The starting design is an 89-residue minibinder set against benzoylsuccinyl-CoA thiolase. All structures and binding outcomes here are computer predictions, not measurements.

Target sequence: MSAGAAQATVPVLDGWFTTAGAAPHLIGTRCSGCGTYYFPKLETFCRNPDCESSQFETVELSRTGKVWSFTNACYKPPEPYIAAEPFVPYTIAAVELEREKMVVLGQVVEGVGVESLKAGMEMELVLETIPDATLPEGKLTWKWKPVEGAGQ

Starting design: GMKVLAIYKKDEDFVAVDYEVDGEVPTLVLPMDEEMKKMSPKKLAKKAFVMFFNFQNQLPAIAGGSKEEVEEIKKAEDEQWKNVKLEDR

In silico complex, binder last:
């Protein structure tokens, strides 16, 4: 029982989000010169045209935002086509983080279809596994989940 | 790798990024907010470029891609940054 629960699921990429603590955060950078936020991390030089800084601090990003745009990612590989193979679509939301003034993509949690999404809808960051070709437990990544009952 | 071919205003409300990937030439269309509509051509092109690569850099992580894919995309972004400009279309 406890042994299985103690084993950490492998993240899709190291250093992109926290897995410890009460709630997950994406990990980005903030330019020390102009305060612009970046995700994924930018550590070379600021991409704000009005800024010449190359100094950044690592920061945890806001956990909530509002839907900016969304789409249904329904496609198959173009290699030898297999017409009978099942294809399960997933929905991607582009969520704008208010403090950071930036848009972050993520899959929407299972059970929430594209038809229930709308611009301005509040979303919170969660971690879920996605399928992996070599790891039966999958790999951990972030997703967006609608905030229930938060409308007021 | 990925190569940005052109960045241009599509109309008063949208900027477009034509790019090449795996022998295909798709277009990403991005809405302009009020700040973007007021930007000089140089600033608008750089803003659109950053938005485009932010999306491209994030996709492997949300779809189960590899660290190598992310590094390749970041390299492409760094190599192309210096020459970003807004095209007339």
């Amino acid at each position: 029982m406890s042994a299985g629960a103690a084993q950490a699921t492998v993240p899709v990429l190291d250093g992109w989000f926290t897995t410890a603590g009460a709630a997950p955060h994406l990990i980005g950078t903030r330019c020390s010169g102009c305060g612009t936020y970046y995700f994924p991390k930018l550590e070379t030089f600021c991409r704000n045209p009005d800024c010449e800084s190359s100094q950044f601090e690592t920061v945890e990003l806001s956990r909530t935002g509002k839907v900016w745009s969304f789409t249904n990612a329904c496609y198959k590989p173009p290699e030898p086509y297999i017409a009978a193979e099942p294809f399960v679509p997933y929905t991607i939301a582009a969520v704008e983080l208010e403090r950071e003034k930036m848009v972050v993509l993520g899959q929407v949690v299972e059970g929430v279809g594209v038809e229930s999404l709308k611009a301005g809808m509040e979303m919170e960051l969660v971690l879920e596994t996605i399928p992996d070709a070599t790891l039966p437990e999958g790999k951990l990544t972030w997703k967006w989940k609608p905030v229930e009952g938060a409308g007021q | 790798g990925m190569k940005v071919l052109a960045i241009y205003k599509k109309d008063e409300d949208f900027v477009a990024v034509d790019y090449e990937v795996d022998g295909e030439v798709p277009t990403l269309v991005l809405p302009m907010d009020e700040e973007m509509k007021k930007m000089s051509p140089k600033k608008l092109a750089k803003k659109a470029f950053v938005m485009f690569f932010n999306f491209q850099n994030q996709l492997p992580a949300i779809a189960g891609g590899s660290k190598e894919e992310v590094e390749e995309i970041k390299k492409a972004e760094d190599e192309q940054w210096k020459n970003v400009k807004l095209e007339d279309r």

The binder's second helix runs across the target's strands and nearby loops, with binder F55, L59 and I62 gathered around target L105. Its third helix reaches from target L13 and W16 to F45 and R47, where binder E77 and D78 form salt bridges with the arginine.

Each step makes swaps in the template, the best binder so far, and is compared with it.

## Step 1: positions 43 and 55

Binder K43 rests on target P49 and forms a salt bridge with D50, while binder F55 lies against target V103 and L105. What does K43F/F55M do?

Result: The pair is predicted to weaken binding greatly. F43 touches target P49 and D50 but cannot form the salt bridge, and M55 trades target V103 for W68. Losing either the charge pair or the ring at 55 could be responsible.

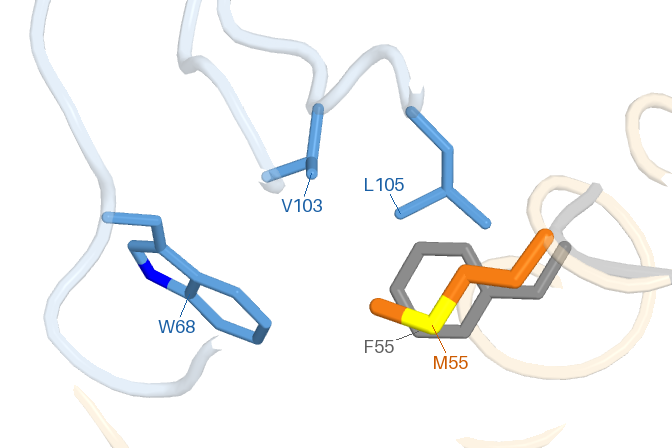
F55M beside target W68, V103 and L105, with the old side chain in gray, the new one in orange and target residues in blue. In every panel, a dashed line is a polar contact in that particular model; the discussion ignores those that don't recur across predictions.

## Step 2: positions 43 and 66

K43R/S66R keeps the positive charge facing target D50 and adds another in a loop, where binder S66 only grazes target L13. Do the arginines help?

Result: They are predicted to weaken binding. R43 keeps the salt bridge but leaves target P49, and R66 still only grazes L13. The lost packing may matter, though the swaps are not separated.

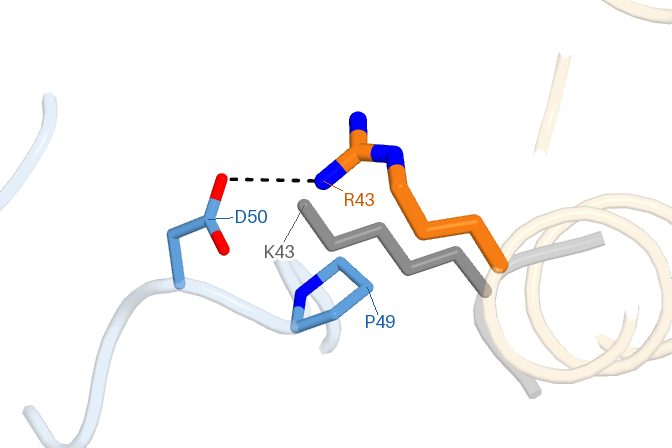
K43R with target P49 and D50.

## Step 3: positions 55 and 57

Binder F55 covers target V103 and L105, and binder N57 sits against target P40. How does F55I/N57R fare?

Result: Binding is predicted to weaken sharply, and the binder shifts. R57 stays on target P40, but I55 scarcely reaches L105. Binder Q58 moves a backbone hydrogen bond from target F39 to V103. Isoleucine may be too short to replace the ring.

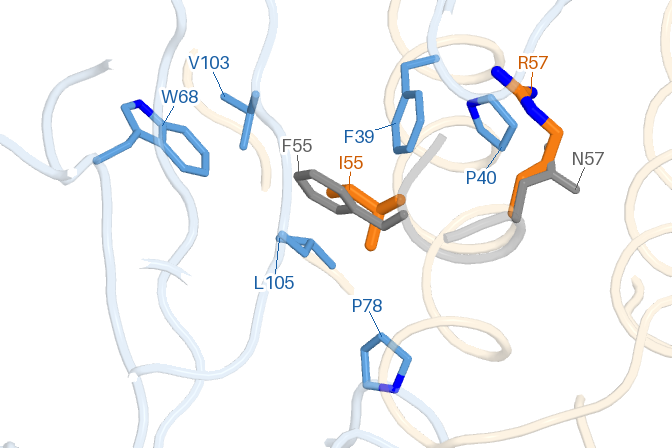
F55I/N57R among target F39, P40, W68, V103 and L105.

## Step 4: positions 61 and 70

Binder A61 nestles against target W16 and W142, and its backbone hydrogen-bonds to T141. Binder V70 also touches target W16. What follows from A61E/V70H?

Result: This is predicted to weaken binding greatly. H70 meets target L13 and W16, but E61 finds no lasting contact. The binder moves, and its I62 loses target L105, G106 and Q107. A charged side chain probably fits poorly against the tryptophans.

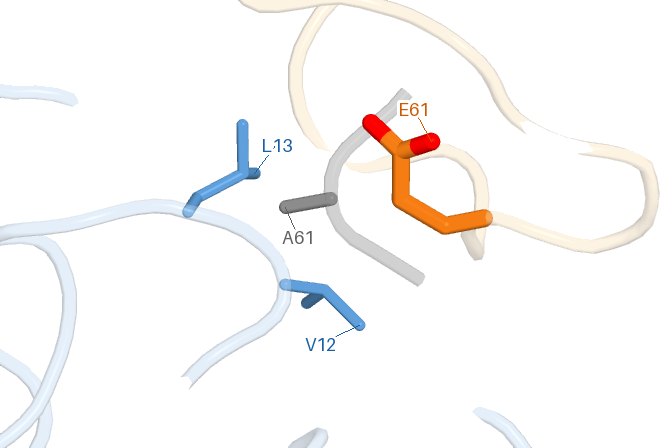
A61E near target V12 and L13, with the old binder laid onto the new pose.

## Step 5: positions 57 and 58

Binder Q58 lies against target F39 and hydrogen-bonds to the backbone of F39 and L105. Next to it, binder N57 touches target P40. Is N57F/Q58E a good trade?

Result: The swaps are predicted to weaken binding substantially. F57 stays on target P40. E58 adds packing on target V104 and W142 and keeps the L105 bond, but loses the F39 bond. Unlike glutamine, a charged glutamate cannot donate a hydrogen bond, which may explain the loss.

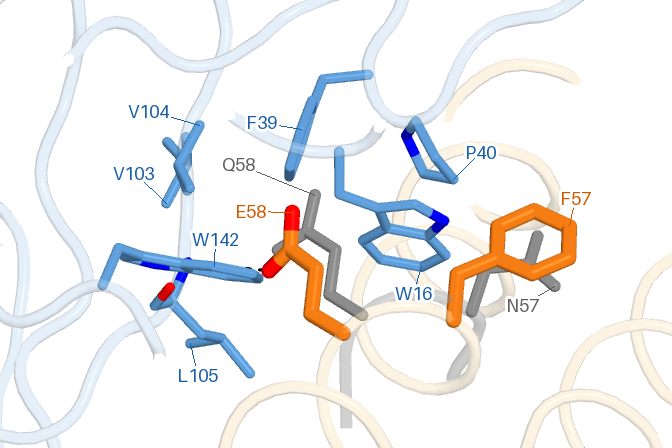
N57F/Q58E with target F39, P40, V104, L105 and W142.

## Step 6: positions 58 and 62

Binder I62 sits among target I92, L105, G106 and W142, its backbone bonded to Q107. Q58V/I62Y enlarges it and removes the amide that bonds to target F39 and L105. What happens?

Result: Binding is predicted to weaken markedly. Y62 hydrogen-bonds to the backbone of target L105 and G106, while V58 only packs, against P40, L105 and W142. Binder M51 also loses target W68. The tyrosine's bonds apparently do not make up for what is lost.

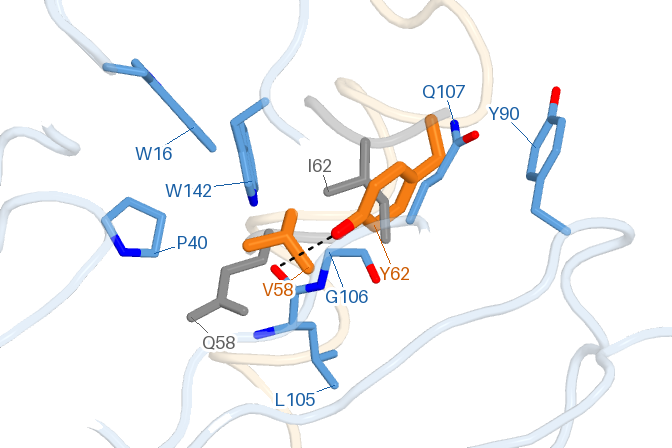
Q58V/I62Y with target P40, L105, G106, Q107 and W142.

## Step 7: positions 43 and 55

K43R/F55W places arginine by target P49 and D50, and a larger ring over target V103 and L105. Does the extra size pay?

Result: It is predicted to weaken binding. R43 again keeps target D50 and loses P49, while W55 holds L105 but not V103. Since K43R also appears in step 2, the tryptophan's own effect is uncertain.

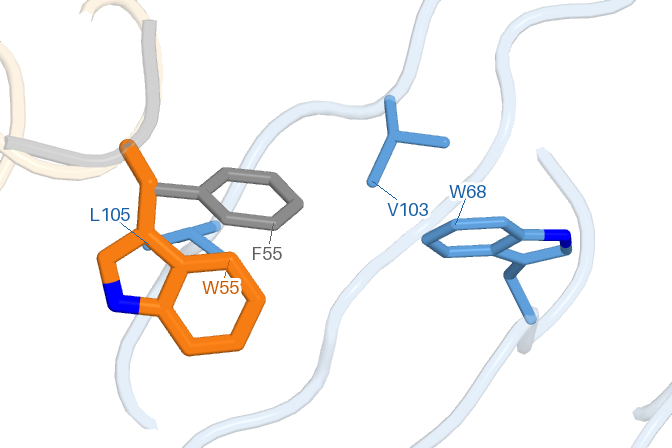
F55W with target W68, V103 and L105.

## Step 8: positions 58 and 77

Q58N/E77Q shortens the amide bonded to target F39 and L105, and neutralizes a glutamate paired with target R47. How much do such conservative swaps matter?

Result: Together they are predicted to weaken binding severely. N58 touches target F39 and L105 without hydrogen-bonding to them, and Q77 barely reaches R47. Reach at 58 and charge at 77 may both count.

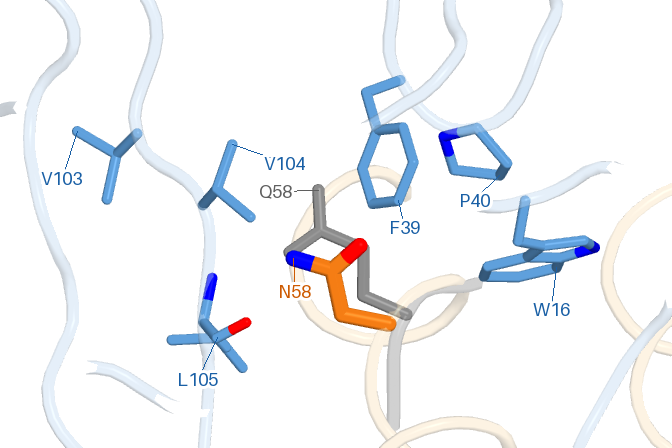
Q58N with target F39, P40, V103, V104 and L105.

## Step 9: positions 60 and 74

Binder P60, in the second helix, has no lasting target contact. Binder K74 hydrogen-bonds to the backbone of target K41. What does P60V/K74R do?

Result: The pair is predicted to strengthen binding and becomes the template. R74 bonds to the backbone of both target P40 and K41, while V60 just brushes target Y81. Binder V50 gains target Y38, and binder I62 leaves L105. Arginine's broad, donor-rich tip may suit this loop, and removing proline may steady the helix.

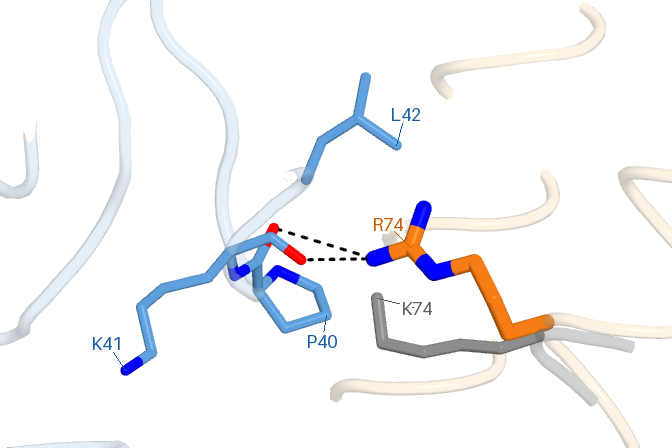
K74R with target P40, K41 and L42.

## Step 10: positions 63 and 67

Binder A63 only skims target Y81, Y90 and I130, and binder K67 now only skims target L13. Can A63Y/K67T make more of these spots?

Result: Binding is predicted to stay about the same, so the template stands. Y63 settles against target P77, Y81 and Y90, and T67 remains marginal. Binder I62 regains target L105 but loses I92 and W142, so gains and losses may cancel.

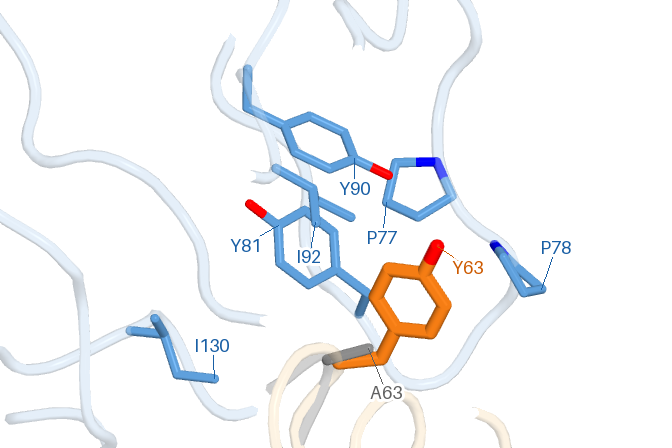
A63Y with target P77, Y81, Y90 and I130.

## Step 11: positions 61 and 74

Binder A61 touches target W16 and W142, and binder R74 bonds to the backbone of target P40 and K41. How do the aromatic rings of A61W/R74Y fare?

Result: They are predicted to weaken binding drastically. The binder cannot be placed reliably, so its contacts offer no explanation. Crowding at 61 and loss of the arginine's bonds are both plausible.

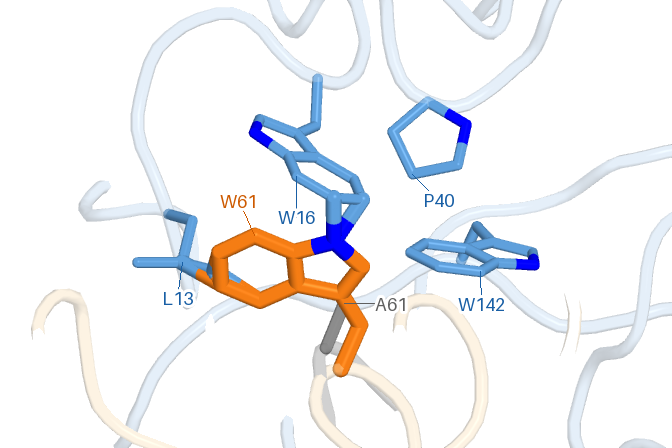
A61W with target L13, W16, P40 and W142.

## Step 12: positions 50 and 61

Binder V50 lies against target Y38 and R47, and binder A61 against target W16 and W142. What do the larger hydrophobic side chains of V50M/A61L bring?

Result: Binding is predicted to weaken greatly. M50 keeps the same partners and L61 adds target L13, but binder I62 loses target W142 and binder F55 loses a contact with target W68. With glutamate and tryptophan also faring badly in their pairs, position 61 seems to need a small residue.

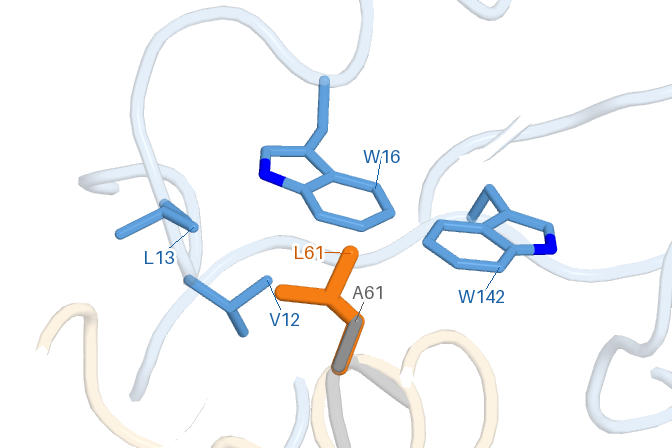
A61L with target V12, L13, W16 and W142.

## Step 13: positions 50 and 58

V50K/Q58L puts a positive charge beside target Y38 and R47, and a hydrocarbon where glutamine bonds to target F39 and L105. What is the effect?

Result: The swaps are predicted to weaken binding sharply, and the binder shifts. K50 hardly touches target R47, whose like charge may repel it. L58 fits against target F39, P40 and L105 but lacks hydrogen bonds. Every replacement at 58 so far loses the F39 bond, a likely shared cause.

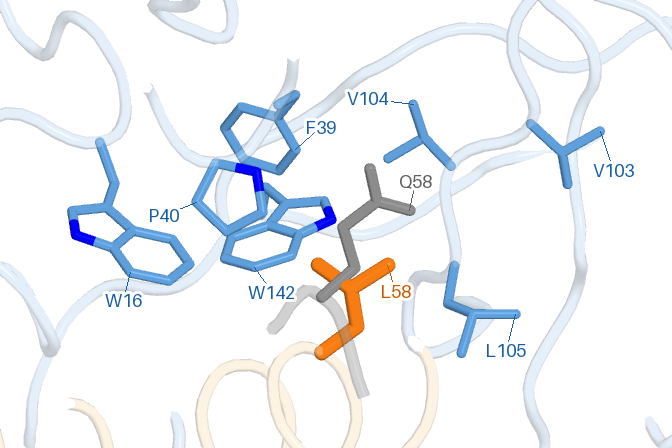
Q58L with target F39, P40, V104, L105 and W142.

## Step 14: positions 63 and 64

Binder A63 lightly touches target Y81, Y90 and I130. Binder G64, in the following loop, grazes target V12 and I130. How does A63R/G64L do?

Result: It is predicted to weaken binding greatly, and no reliable placement emerges to show why. Position 63 accepts tyrosine in step 10, so bulk there is an unlikely cause. The new charge may be unwelcome, or the loop may need glycine's flexibility.

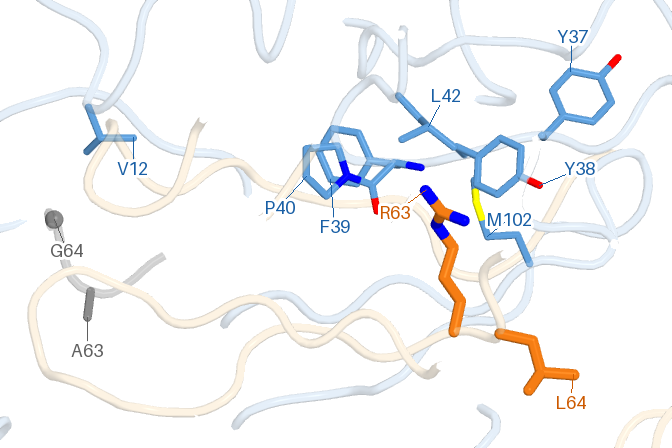
A63R/G64L with target V12, Y37, Y38, F39, P40, L42 and M102, the variant laid onto the earlier design's pose.

## Step 15: positions 57 and 81

Binder N57 touches target P40, and binder W81 lies against target F45 and R47. What comes of N57M/W81Y?

Result: This is predicted to strengthen binding, and it becomes the template. M57 stays on target P40. Binder Y81 keeps the ring's partners and adds a hydrogen bond to the backbone of target R47, while binder R74 gains target L42. The hydroxyl is a plausible source of the gain, though methionine may also suit the proline's nonpolar ring.

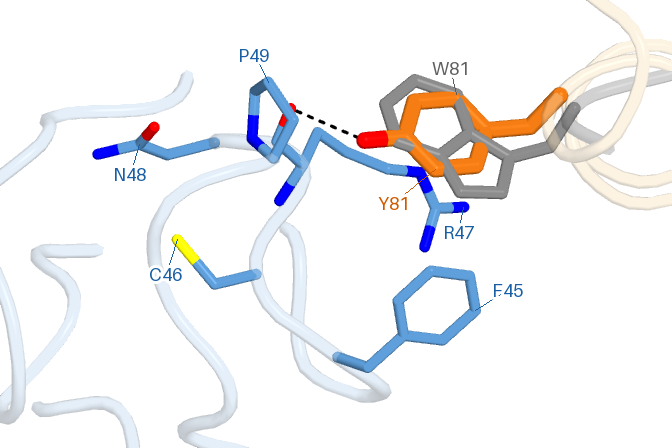
W81Y with target F45, C46, R47, N48 and P49.

## Step 16: positions 19 and 74

Binder Y19, on a strand, has no lasting target contact. Binder R74 bonds to target P40 and K41 and touches L42, but sits near the like charge of target R47. What does Y19E/R74K do?

Result: Binding is predicted to weaken substantially, and the binder moves. K74 barely meets target K41, and E19 stays out of the interface. This supports a role for arginine at 74, although Y19E could also disturb the binder's fold.

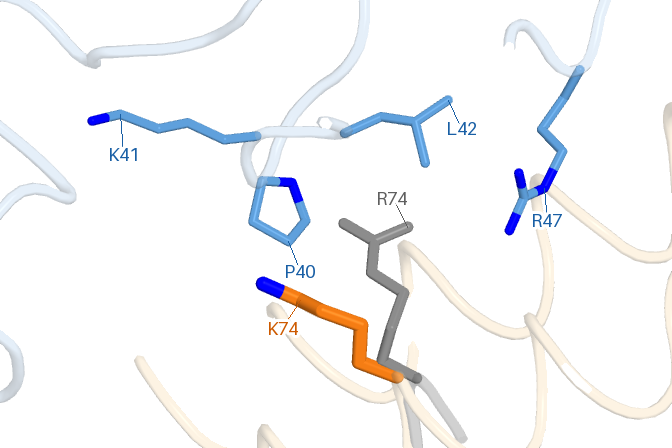
R74K with target P40, K41, L42 and R47.

## Step 17: positions 55 and 70

Binder F55 now spans target W68, V103 and L105, and binder V70 touches target W16. How does trimming both with F55I/V70A turn out?

Result: The pair is predicted to weaken binding. A70 still touches target W16, but I55 keeps only L105. Binder K46 and V50 also lose target P49 and Y38, respectively. As in step 3, isoleucine seems to cover too little of this hydrophobic patch.

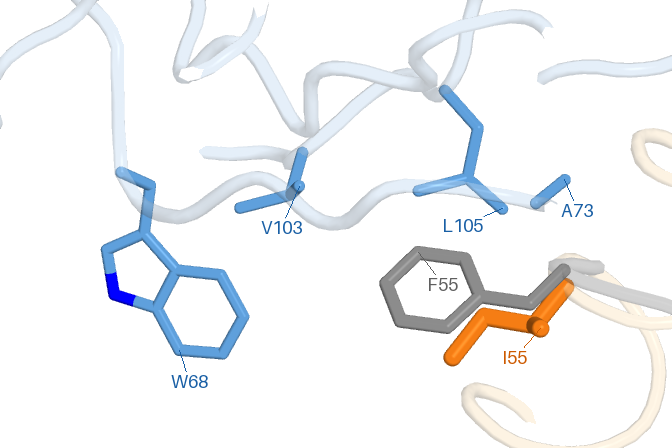
F55I with target W68, A73, V103 and L105.

## Step 18: positions 59 and 63

Binder L59 rests on target L105, and binder A63 grazes target Y90 and I130. Does L59W/A63V change the picture?

Result: Binding is predicted to remain essentially unchanged, and the template stays. W59 leaves target L105 for Y90 and I92, and V63 also meets Y90. Binder A61 regains its backbone bond to target T141, while binder I62 loses packing on target Q107. The new contacts seem to replace old ones without adding much.

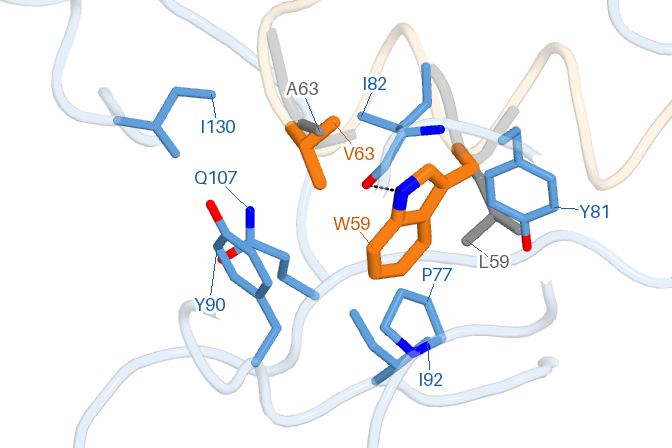
L59W/A63V with target Y90, I92, Q107 and I130.

## What the target wants

The best design is the template from step 15, carrying N57M/P60V/K74R/W81Y. Its interface is modelled with confidence, and it is predicted to bind far more strongly than the starting design.

Final design: GMKVLAIYKKDEDFVAVDYEVDGEVPTLVLPMDEEMKKMSPKKLAKKAFVMFFNFQMQLVAIAGGSKEEVEEIRKAEDEQYKNVKLEDR

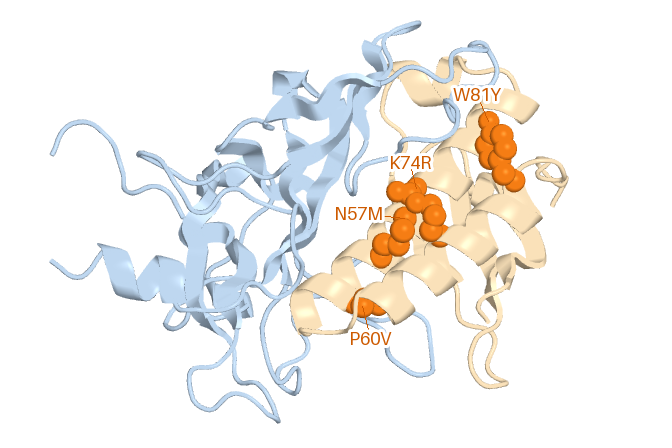
The final complex, with the target in pale blue, the binder in pale orange and the side chains that differ from the start as orange spheres.

Because the swaps come in pairs, preferences at single positions are inferences. In the binder's second helix, the predictions favor Q58, whose amide reaches the backbone of target F39 and L105. Around it they favor F55 over target W68, V103 and L105, a small A61 against target W16 and W142, and I62 beside target I92 and G106. Binder M57 on target P40 and binder V60 both belong to favorable pairs.

Along the target's loops, the predictions favor binder R74 for the backbone of P40 and K41, and binder K43 for P49 and D50. Target R47 appears to suit a combination of the binder's nonpolar V50, acidic E77 and D78, and hydrogen-bonding Y81.

Extra hydrophobic bulk at binder 59 and 63 appears tolerated but brings no predicted gain. The predictions argue against replacing binder Q58 or F55, enlarging A61, giving up R74 or removing the charges at 43 and 77. They also suggest caution with binder G64 and with a positive charge at 50. Overall, they favor adding hydrogen bonds to the target's backbone while keeping the existing packing in place.